Biochemist: The target is an ABC-type transport auxiliary lipoprotein component domain-containing protein from Gammaproteobacteria.

Target sequence: MFKGWSRPTGFYAKIIRPPLIYLPLLLILLTHGACTKTVLVKGSLPTPLVKKIPARVGVYYSKEFRSYLHKEDLPQSGTYHIDLGDQNLNFFRNLSTALFTEVIEIDSPELSDEQRLELDAIFIPKIVEYGFLVPAISTLAFHEVSIKYEIQLKDRYGKNLGDWAFVGYGKAESERFGSGAAVKEATVLAIRDGGARLATEIAPFLSSVLDDAEVRQRKELIR

Starting minibinder: DRRYDYEYDVYLRSRDRYNHYDLLRDYLDERLRDDVYYRLREDDGRTYRVRFRFRNVSREDAEYRARKLRKRLRFFLDYNRDPR

Backbone model:
């Protein structure tokens, strides 16, 4: 309580609401200052050490996941594109292969009749949201990146077994040669952190859910 | 070039069973620059209001900072809850 309420006085009374006329001026400035800067995410992403889940899994990477691009307009700085590129995709390919005893990439969120004979489940990762902060245009001391992931697991017939959301976080200090390199480094760290959270915190739920589904399927076959 | 002091309220909701007041306070105390003031209030253990004061900034910069801090704090709450 103390720090949130105990700051130097005088600022509360000055300006509580910005004048309405500044909104149109802000919009005009945004439309006239357009310059696009692309940050391609690239870096070393070692695969976490994981205990394999004994399952044969089809993994579906949607177009949105494969080519994720974050677009953001910055005040007086134009538009930034943060391209996760193949780095995030290849990391998830490696991680998925490490998580399960057998992994096949599939072109659909559903299995064909032939695939149902070979696979136990469907694994669908998604990127829900990407966010970044830079010290030059924020009140924070570091470049920070957060990536919210969601994974869905379905049985071979497409029945939902569960959905799990988690956040990967990365932090990088300011760099002398500009914010792009620090945002890139923080993004690589966020991808790695997200993967580690999947491998250590989510994987036990995946294992448990797959075990329960296998038991139910055996009971159905006996009938 | 016009610069003023601006004040913004950020509202956050968490579905976690744990109250995150102390966690949010410690994060803000650690990460905010010394010239940014904030006031944190918690209602029912799940709803938080953070009032930020930005000094000597343009309106555009203040609005952007408030949006980014709200998004960052939302990520922070999501990061610290149980996965489902």
């Amino acid at each position: 309580m103390f720090k949130g309420w105990s700051r130097p006085t005088g600022f509360y009374a000055k300006i509580i609401r910005p004048p309405l006329i500044y909104l149109p001026l802000l919009l005009i400035l945004l439309t006239h200052g357009a310059c696009t800067k692309t940050v391609l995410v690239k870096g070393s992403l070692p695969t976490p050490l994981v205990k394999k889940i004994p399952a044969r899994v089809g993994v579906y990477y949607s177009k949105e996941f494969r080519s994720y691009l974050h677009k953001e307009d910055l005040p007086q700085s134009g538009t930034y594109h943060i391209d996760l590129g193949d780095q995030n995709l290849n990391f998830f390919r490696n991680l998925s292969t490490a998580l399960f005893t057998e992994v096949i990439e599939i072109d659909s969120p559903e299995l064909s009749d032939e695939q149902r004979l070979e696979l136990d489940a469907i694994f669908i990762p998604k990127i829900v949201e990407y966010g970044f902060l830079v010290p030059a245009i924020s009140t924070l001391a570091f470049h920070e990146v957060s990536i919210k992931y969601e994974i869905q697991l379905k049985d071979r017939y497409g029945k939902n077994l569960g959905d799990w959301a988690f956040v990967g976080y990365g932090k990088a200090e300011s760099e002398r040669f500009g914010s792009g390199a620090a945002v890139k480094e923080a993004t690589v760290l966020a991808i790695r952190d997200g993967g580690a959270r999947l491998a250590t915190e989510i994987a036990p739920f995946l294992s448990s859910v797959l075990d329960d589904a296998e038991v139910r399927q055996r009971k159905e076959l006996i009938r | 070039d016009r610069r003023y002091d601006y004040e913004y309220d950020v509202y956050l909701r968490s579905r976690d069973r744990y109250n995150h007041y102390d966690l949010l306070r410690d994060y803000l105390d650690e990460r905010l620059r010394d010239d940014v003031y904030y006031r944190l209030r918690e209602d029912d253990g799940r709803t938080y209001r953070v009032r930020f004061r930005f000094r000597n900034v343009s309106r555009e910069d203040a609005e952007y900072r408030a949006r980014k801090l709200r998004k960052r704090l939302r990520f922070f709450l999501d990061y610290n809850r149980d996965p489902r």

Structural biologist: Every structure and outcome here is a prediction, with no measured affinity behind it.

Biochemist: What do R31V and F75S do to the starting binder?

Structural biologist: The variant ranks far worse and cannot be placed reliably on the target. Arg31, in the binder's first helix, had a salt bridge to target Glu144 and a hydrogen bond to Tyr169. Phe75, in the second helix, covered a strand surface including target Gly131, Ser146 and Val167. Both replacements are much smaller, and either could be responsible.

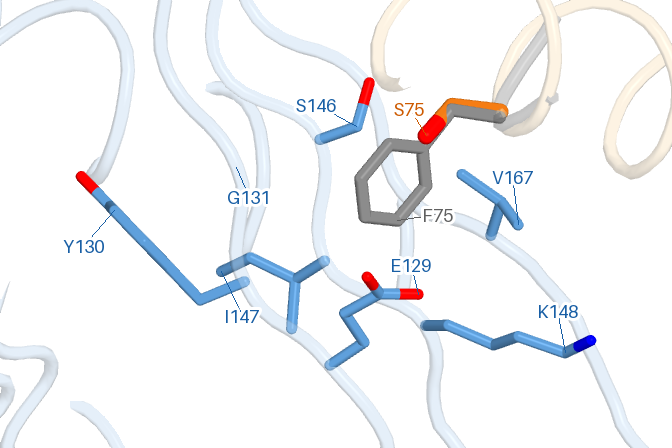
F75S laid onto the earlier pose near target Gly131, Ser146 and Val167, with the old side chain gray, the new one orange and target residues blue. These views use one predicted model apiece and draw its polar contacts as dashes; the text counts only contacts that most of the models share.

Biochemist: And L40F, F54L and F75Q?

Structural biologist: Far worse than the start, with no dependable binding mode. Of the binder's strand residues, Leu40 had no lasting target contact and Phe54 touched target Thr139. Glutamine at 75 lacks the flat ring that lay across the target's strands, a plausible cause, though it isn't tested alone.

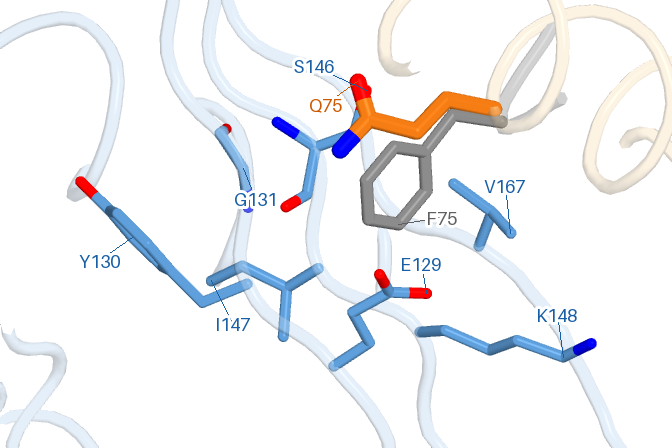
F75Q laid onto the earlier pose, near target Gly131, Ser146 and Val167.

Biochemist: What about F76Q?

Structural biologist: It ranks better and becomes the current lead. Neither side chain at this second-helix position holds a contact with the target. The pose shifts, bringing binder Arg84 against target Phe205 while binder Arg72 loses its salt bridge to Glu144. The benefit seems indirect, and the contacts don't explain it.

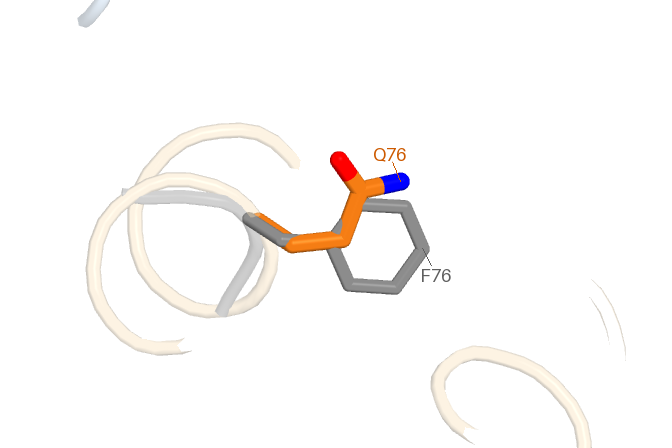
F76Q, with no target residue near enough to draw.

Biochemist: How does that lead respond to Y27F with K68E?

Structural biologist: The pair ranks worse. In the first helix, phenylalanine lacks the hydroxyl with which Tyr27 bonded to target Glu144. In the second, Lys68 had a salt bridge to target Glu72 and a hydrogen bond to the Phe132 backbone. Glutamate gives up both and puts negative charge beside Glu72. The pose shifts too, and both substitutions may contribute.

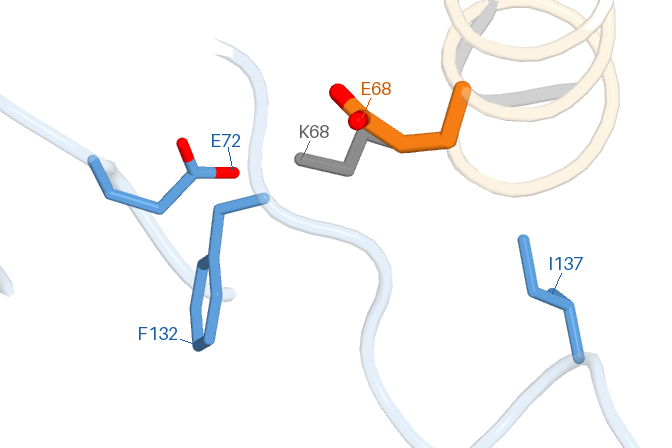
K68E near target Glu72, Phe132 and Ile137, with the old binder laid onto the new pose.

Biochemist: Suppose the only substitution is R31Q.

Structural biologist: That ranks far worse, and the binder's placement becomes uncertain. Arg31 lay against target Leu140 and Phe142 and paired with Glu144. Glutamine is shorter and neutral, so losing that salt bridge may matter in this setting.

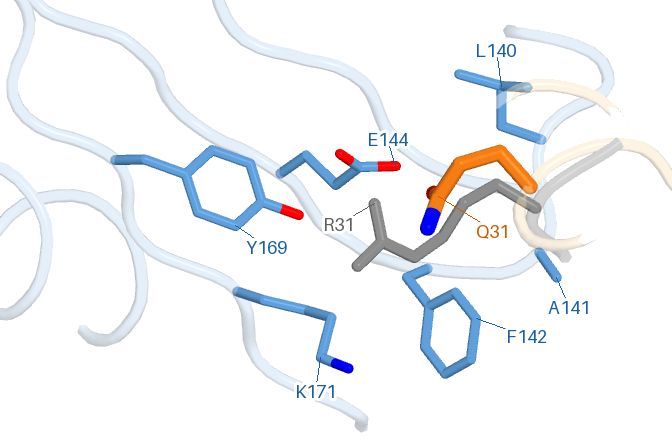
R31Q laid onto the earlier pose, near target Leu140, Phe142 and Glu144.

Biochemist: What happens with V36D, F54M and R84P?

Structural biologist: They rank far worse, yielding no trustworthy complex. The binder's loop residues Val36 and Arg84 touched target Thr139 and Phe205, respectively, while Phe54 has no persistent contact in this lead. Aspartate charges a nonpolar contact and proline removes a long side chain, but their effects can't be separated.

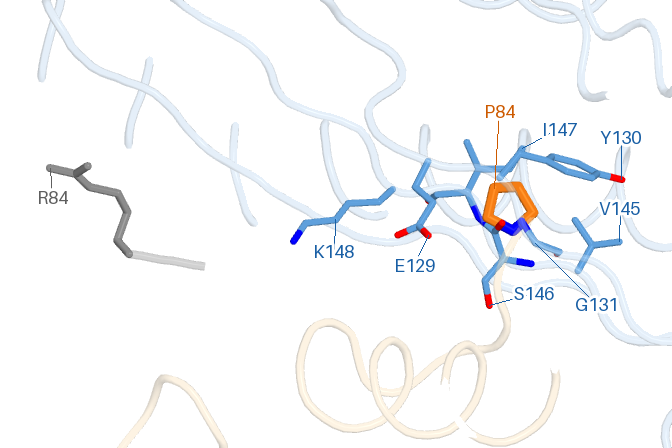
R84P laid onto the earlier pose, with target Glu129, Tyr130 and Lys148 among the residues drawn.

Biochemist: And F54Y together with Y79N?

Structural biologist: Again far worse, with no reliable docking. Binder Tyr79, in the second helix, rested on target Val167, Tyr169 and Arg197 and hydrogen-bonded to Asp193. Asparagine may be too short to span that patch, although the added hydroxyl at 54 could also interfere.

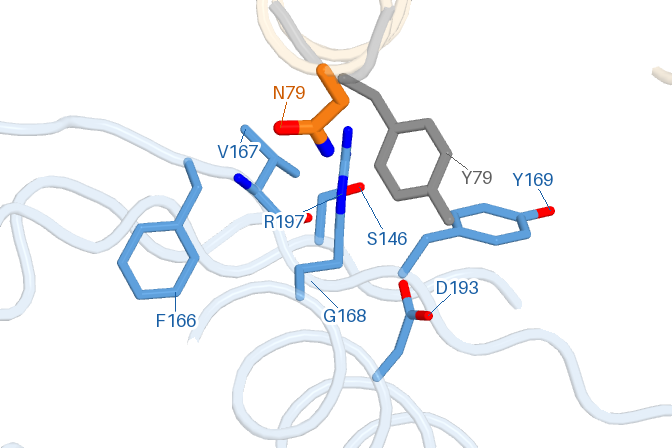
Y79N laid onto the earlier pose, near target Val167, Tyr169, Asp193 and Arg197.

Biochemist: How does Y64M fare?

Structural biologist: This step ranks far worse, leaving the pose unresolved. Binder Tyr64, also in the second helix, hydrogen-bonded to target Glu72 and leaned on Pro75 and Ile137. Methionine keeps nonpolar bulk but has neither ring nor hydroxyl, suggesting that bulk alone is insufficient.

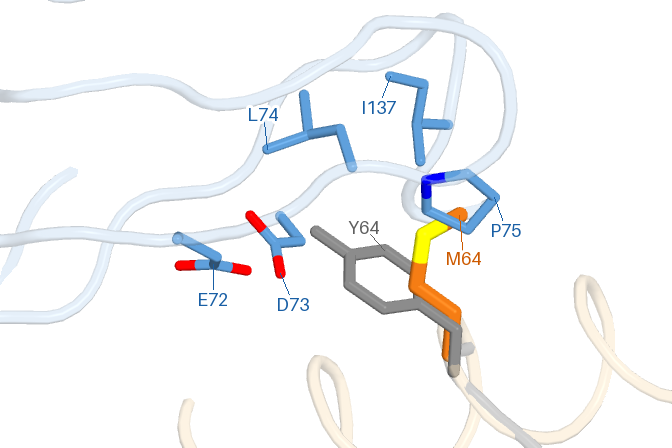
Y64M laid onto the earlier pose, near target Glu72, Pro75 and Ile137.

Biochemist: What does R72P do?

Structural biologist: It ranks far worse, and no convincing arrangement emerges. Binder Arg72 touched target Leu133 and Tyr169 and hydrogen-bonded to Ser146. Proline has no such reach and probably disrupts the second helix, which carries much of the interface.

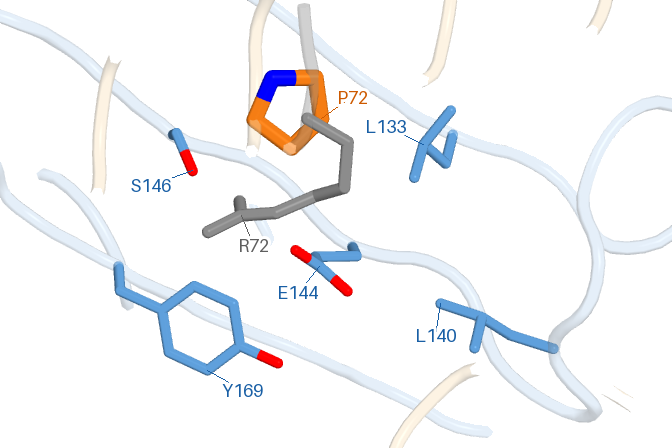
R72P near target Leu133, Ser146 and Tyr169.

Biochemist: What about combining R31Q, R65W and R72M?

Structural biologist: The combination ranks better and is the new current lead. Binder Arg65 only grazed the target, whereas tryptophan settles against Leu133, Ala136 and Ile137. Binder Met72 gives up the Ser146 hydrogen bond and lies along target Gly131, Phe132, Leu133 and Glu144. Binder Gln31 hydrogen-bonds to Glu144 and adds contact with Leu133. The pose shifts, and binder Glu30 gains a salt bridge to target Lys171.

Since R31Q alone ranks far worse, its effect evidently depends on its neighbours. Nonpolar packing around Leu133 may compensate for the lost arginine, but neither partner substitution can be credited individually.

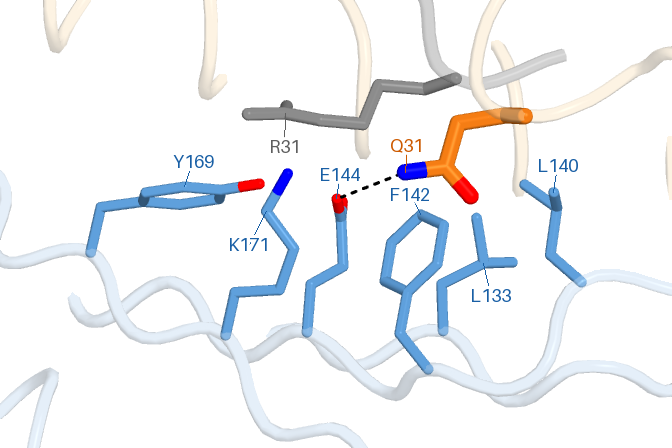
R31Q near target Leu133, Leu140, Phe142 and Glu144.

Biochemist: From there, what do E30R, K68M and D78N give?

Structural biologist: A design that ranks far worse. Binder Glu30, Lys68 and Asp78 had salt bridges to target Lys171, Glu72 and Lys148, respectively, and all are lost. Arg30 keeps no stable contact, Met68 retains only Leu133, and Asn78 just brushes the surface. Charge pairing appears important, though the individual costs are unknown.

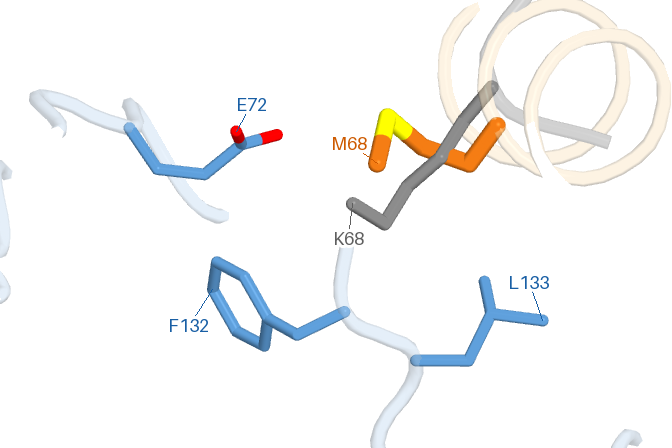
K68M near target Glu72, Phe132 and Leu133.

Biochemist: And Y4G with Y79R?

Structural biologist: This ranks better, so both carry forward in the current lead. Position 4, in the binder's first strand, has no lasting contact before or after. Arg79 preserves tyrosine's contacts with target Val167, Tyr169 and Arg197 and makes a salt bridge to Asp193, despite Arg197's nearby positive charge. Binder Trp65 and Leu69 also pick up target Leu140. Arginine's length and charge plausibly suit the site, but Gly4 may contribute.

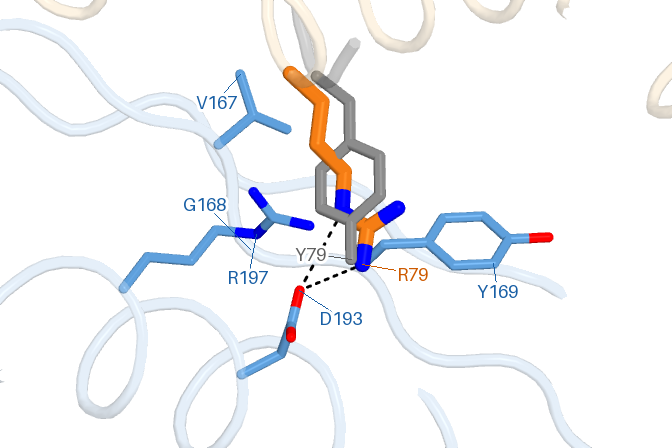
Y79R near target Val167, Tyr169, Asp193 and Arg197.

Biochemist: What does L32I change?

Structural biologist: It ranks about the same, and the current lead stays. Leu32, in the binder's first helix, skimmed target Thr139 and Leu140, while isoleucine sits against Thr139. This edge of the interface seems to accept either shape.

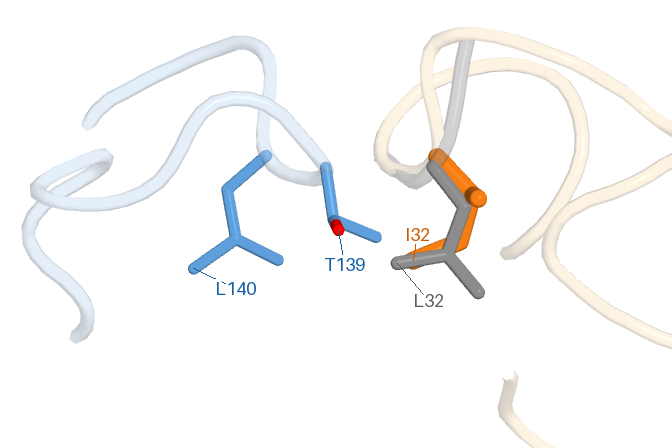
L32I near target Thr139 and Leu140.

Biochemist: How about R33Y, M72L and R84F?

Structural biologist: Together they rank worse. Tyr33, in a binder loop, touches target residues 139 to 141 but loses arginine's hydrogen bond to the Leu140 backbone. Leu72 keeps target Gly131 and Leu133 but misses Phe132 and Glu144. Binder Gln31 also loses its hydrogen bonds to the Ala141 and Phe142 backbone. Phe84 adds contact with target Trp164, which apparently doesn't offset those losses.

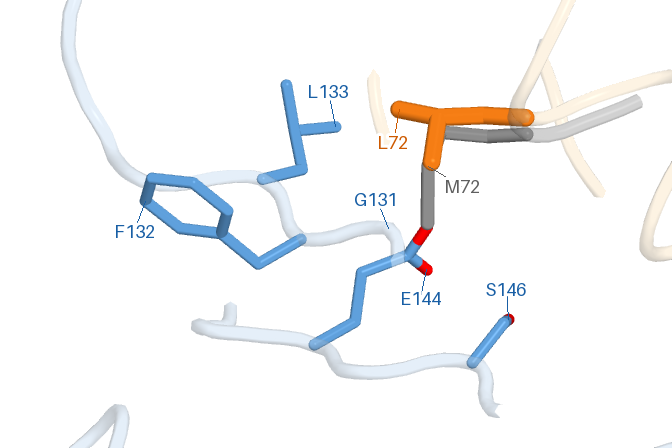
M72L near target Gly131, Phe132, Leu133 and Glu144.

Biochemist: And M72V with F75T?

Structural biologist: That variant ranks far worse. Binder Val72 reaches only target Leu133, and Thr75 only Ser146, so much of the strand surface goes uncovered. Both side chains are also beta-branched, which can weaken a helix.

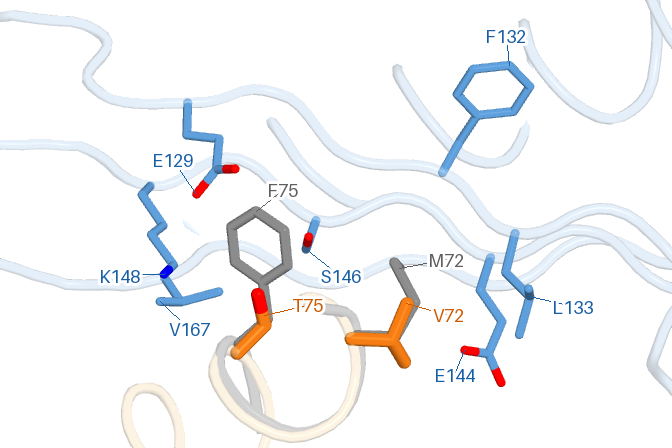
M72V and F75T near target Leu133, Glu144, Ser146 and Val167.

Biochemist: Which design comes out best overall?

Structural biologist: The one carrying Y4G, R31Q, R65W, R72M, F76Q and Y79R. It ranks far better than the start, with a confidently predicted interface.

Final sequence: DRRGDYEYDVYLRSRDRYNHYDLLRDYLDEQLRDDVYYRLREDDGRTYRVRFRFRNVSREDAEYWARKLRKMLRFQLDRNRDPR

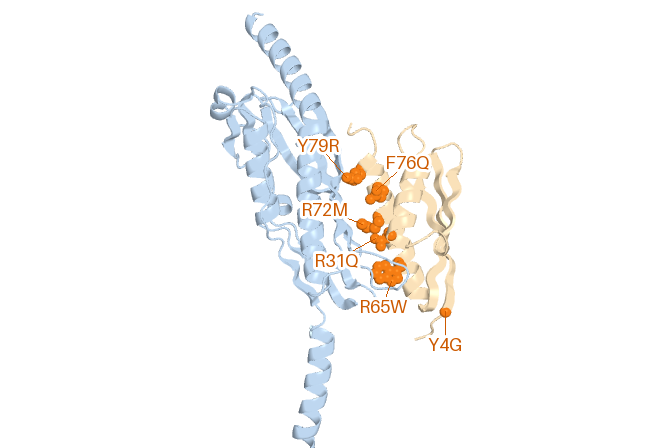
The final complex, with the target pale blue, the binder pale orange and side chains that differ from the start as orange spheres.

Biochemist: What does this target want from a binder?

Structural biologist: The predictions favor a helix laying large side chains across the target's strands and neighbouring loop: Phe75 over Gly131 and Val167, Met72 and Trp65 around Leu133, and Tyr64 bonding to Glu72. Around these, they favor complementary charges, with binder Glu30 facing Lys171, Lys68 facing Glu72, Asp78 facing Lys148 and Arg79 facing Asp193. Binder Tyr27 and Gln31 supply hydrogen bonds to Glu144, and Gln31 and Arg33 hold the backbone of the target's loop, although Gln31 is favored only alongside Trp65 and Met72.

They disfavor short side chains at binder positions 72, 75 and 79, proline in the second helix, methionine at 64, and neutralizing or reversing the paired charges. Most of those lessons come from combined substitutions, so the overall pattern is firmer than any one residue's share.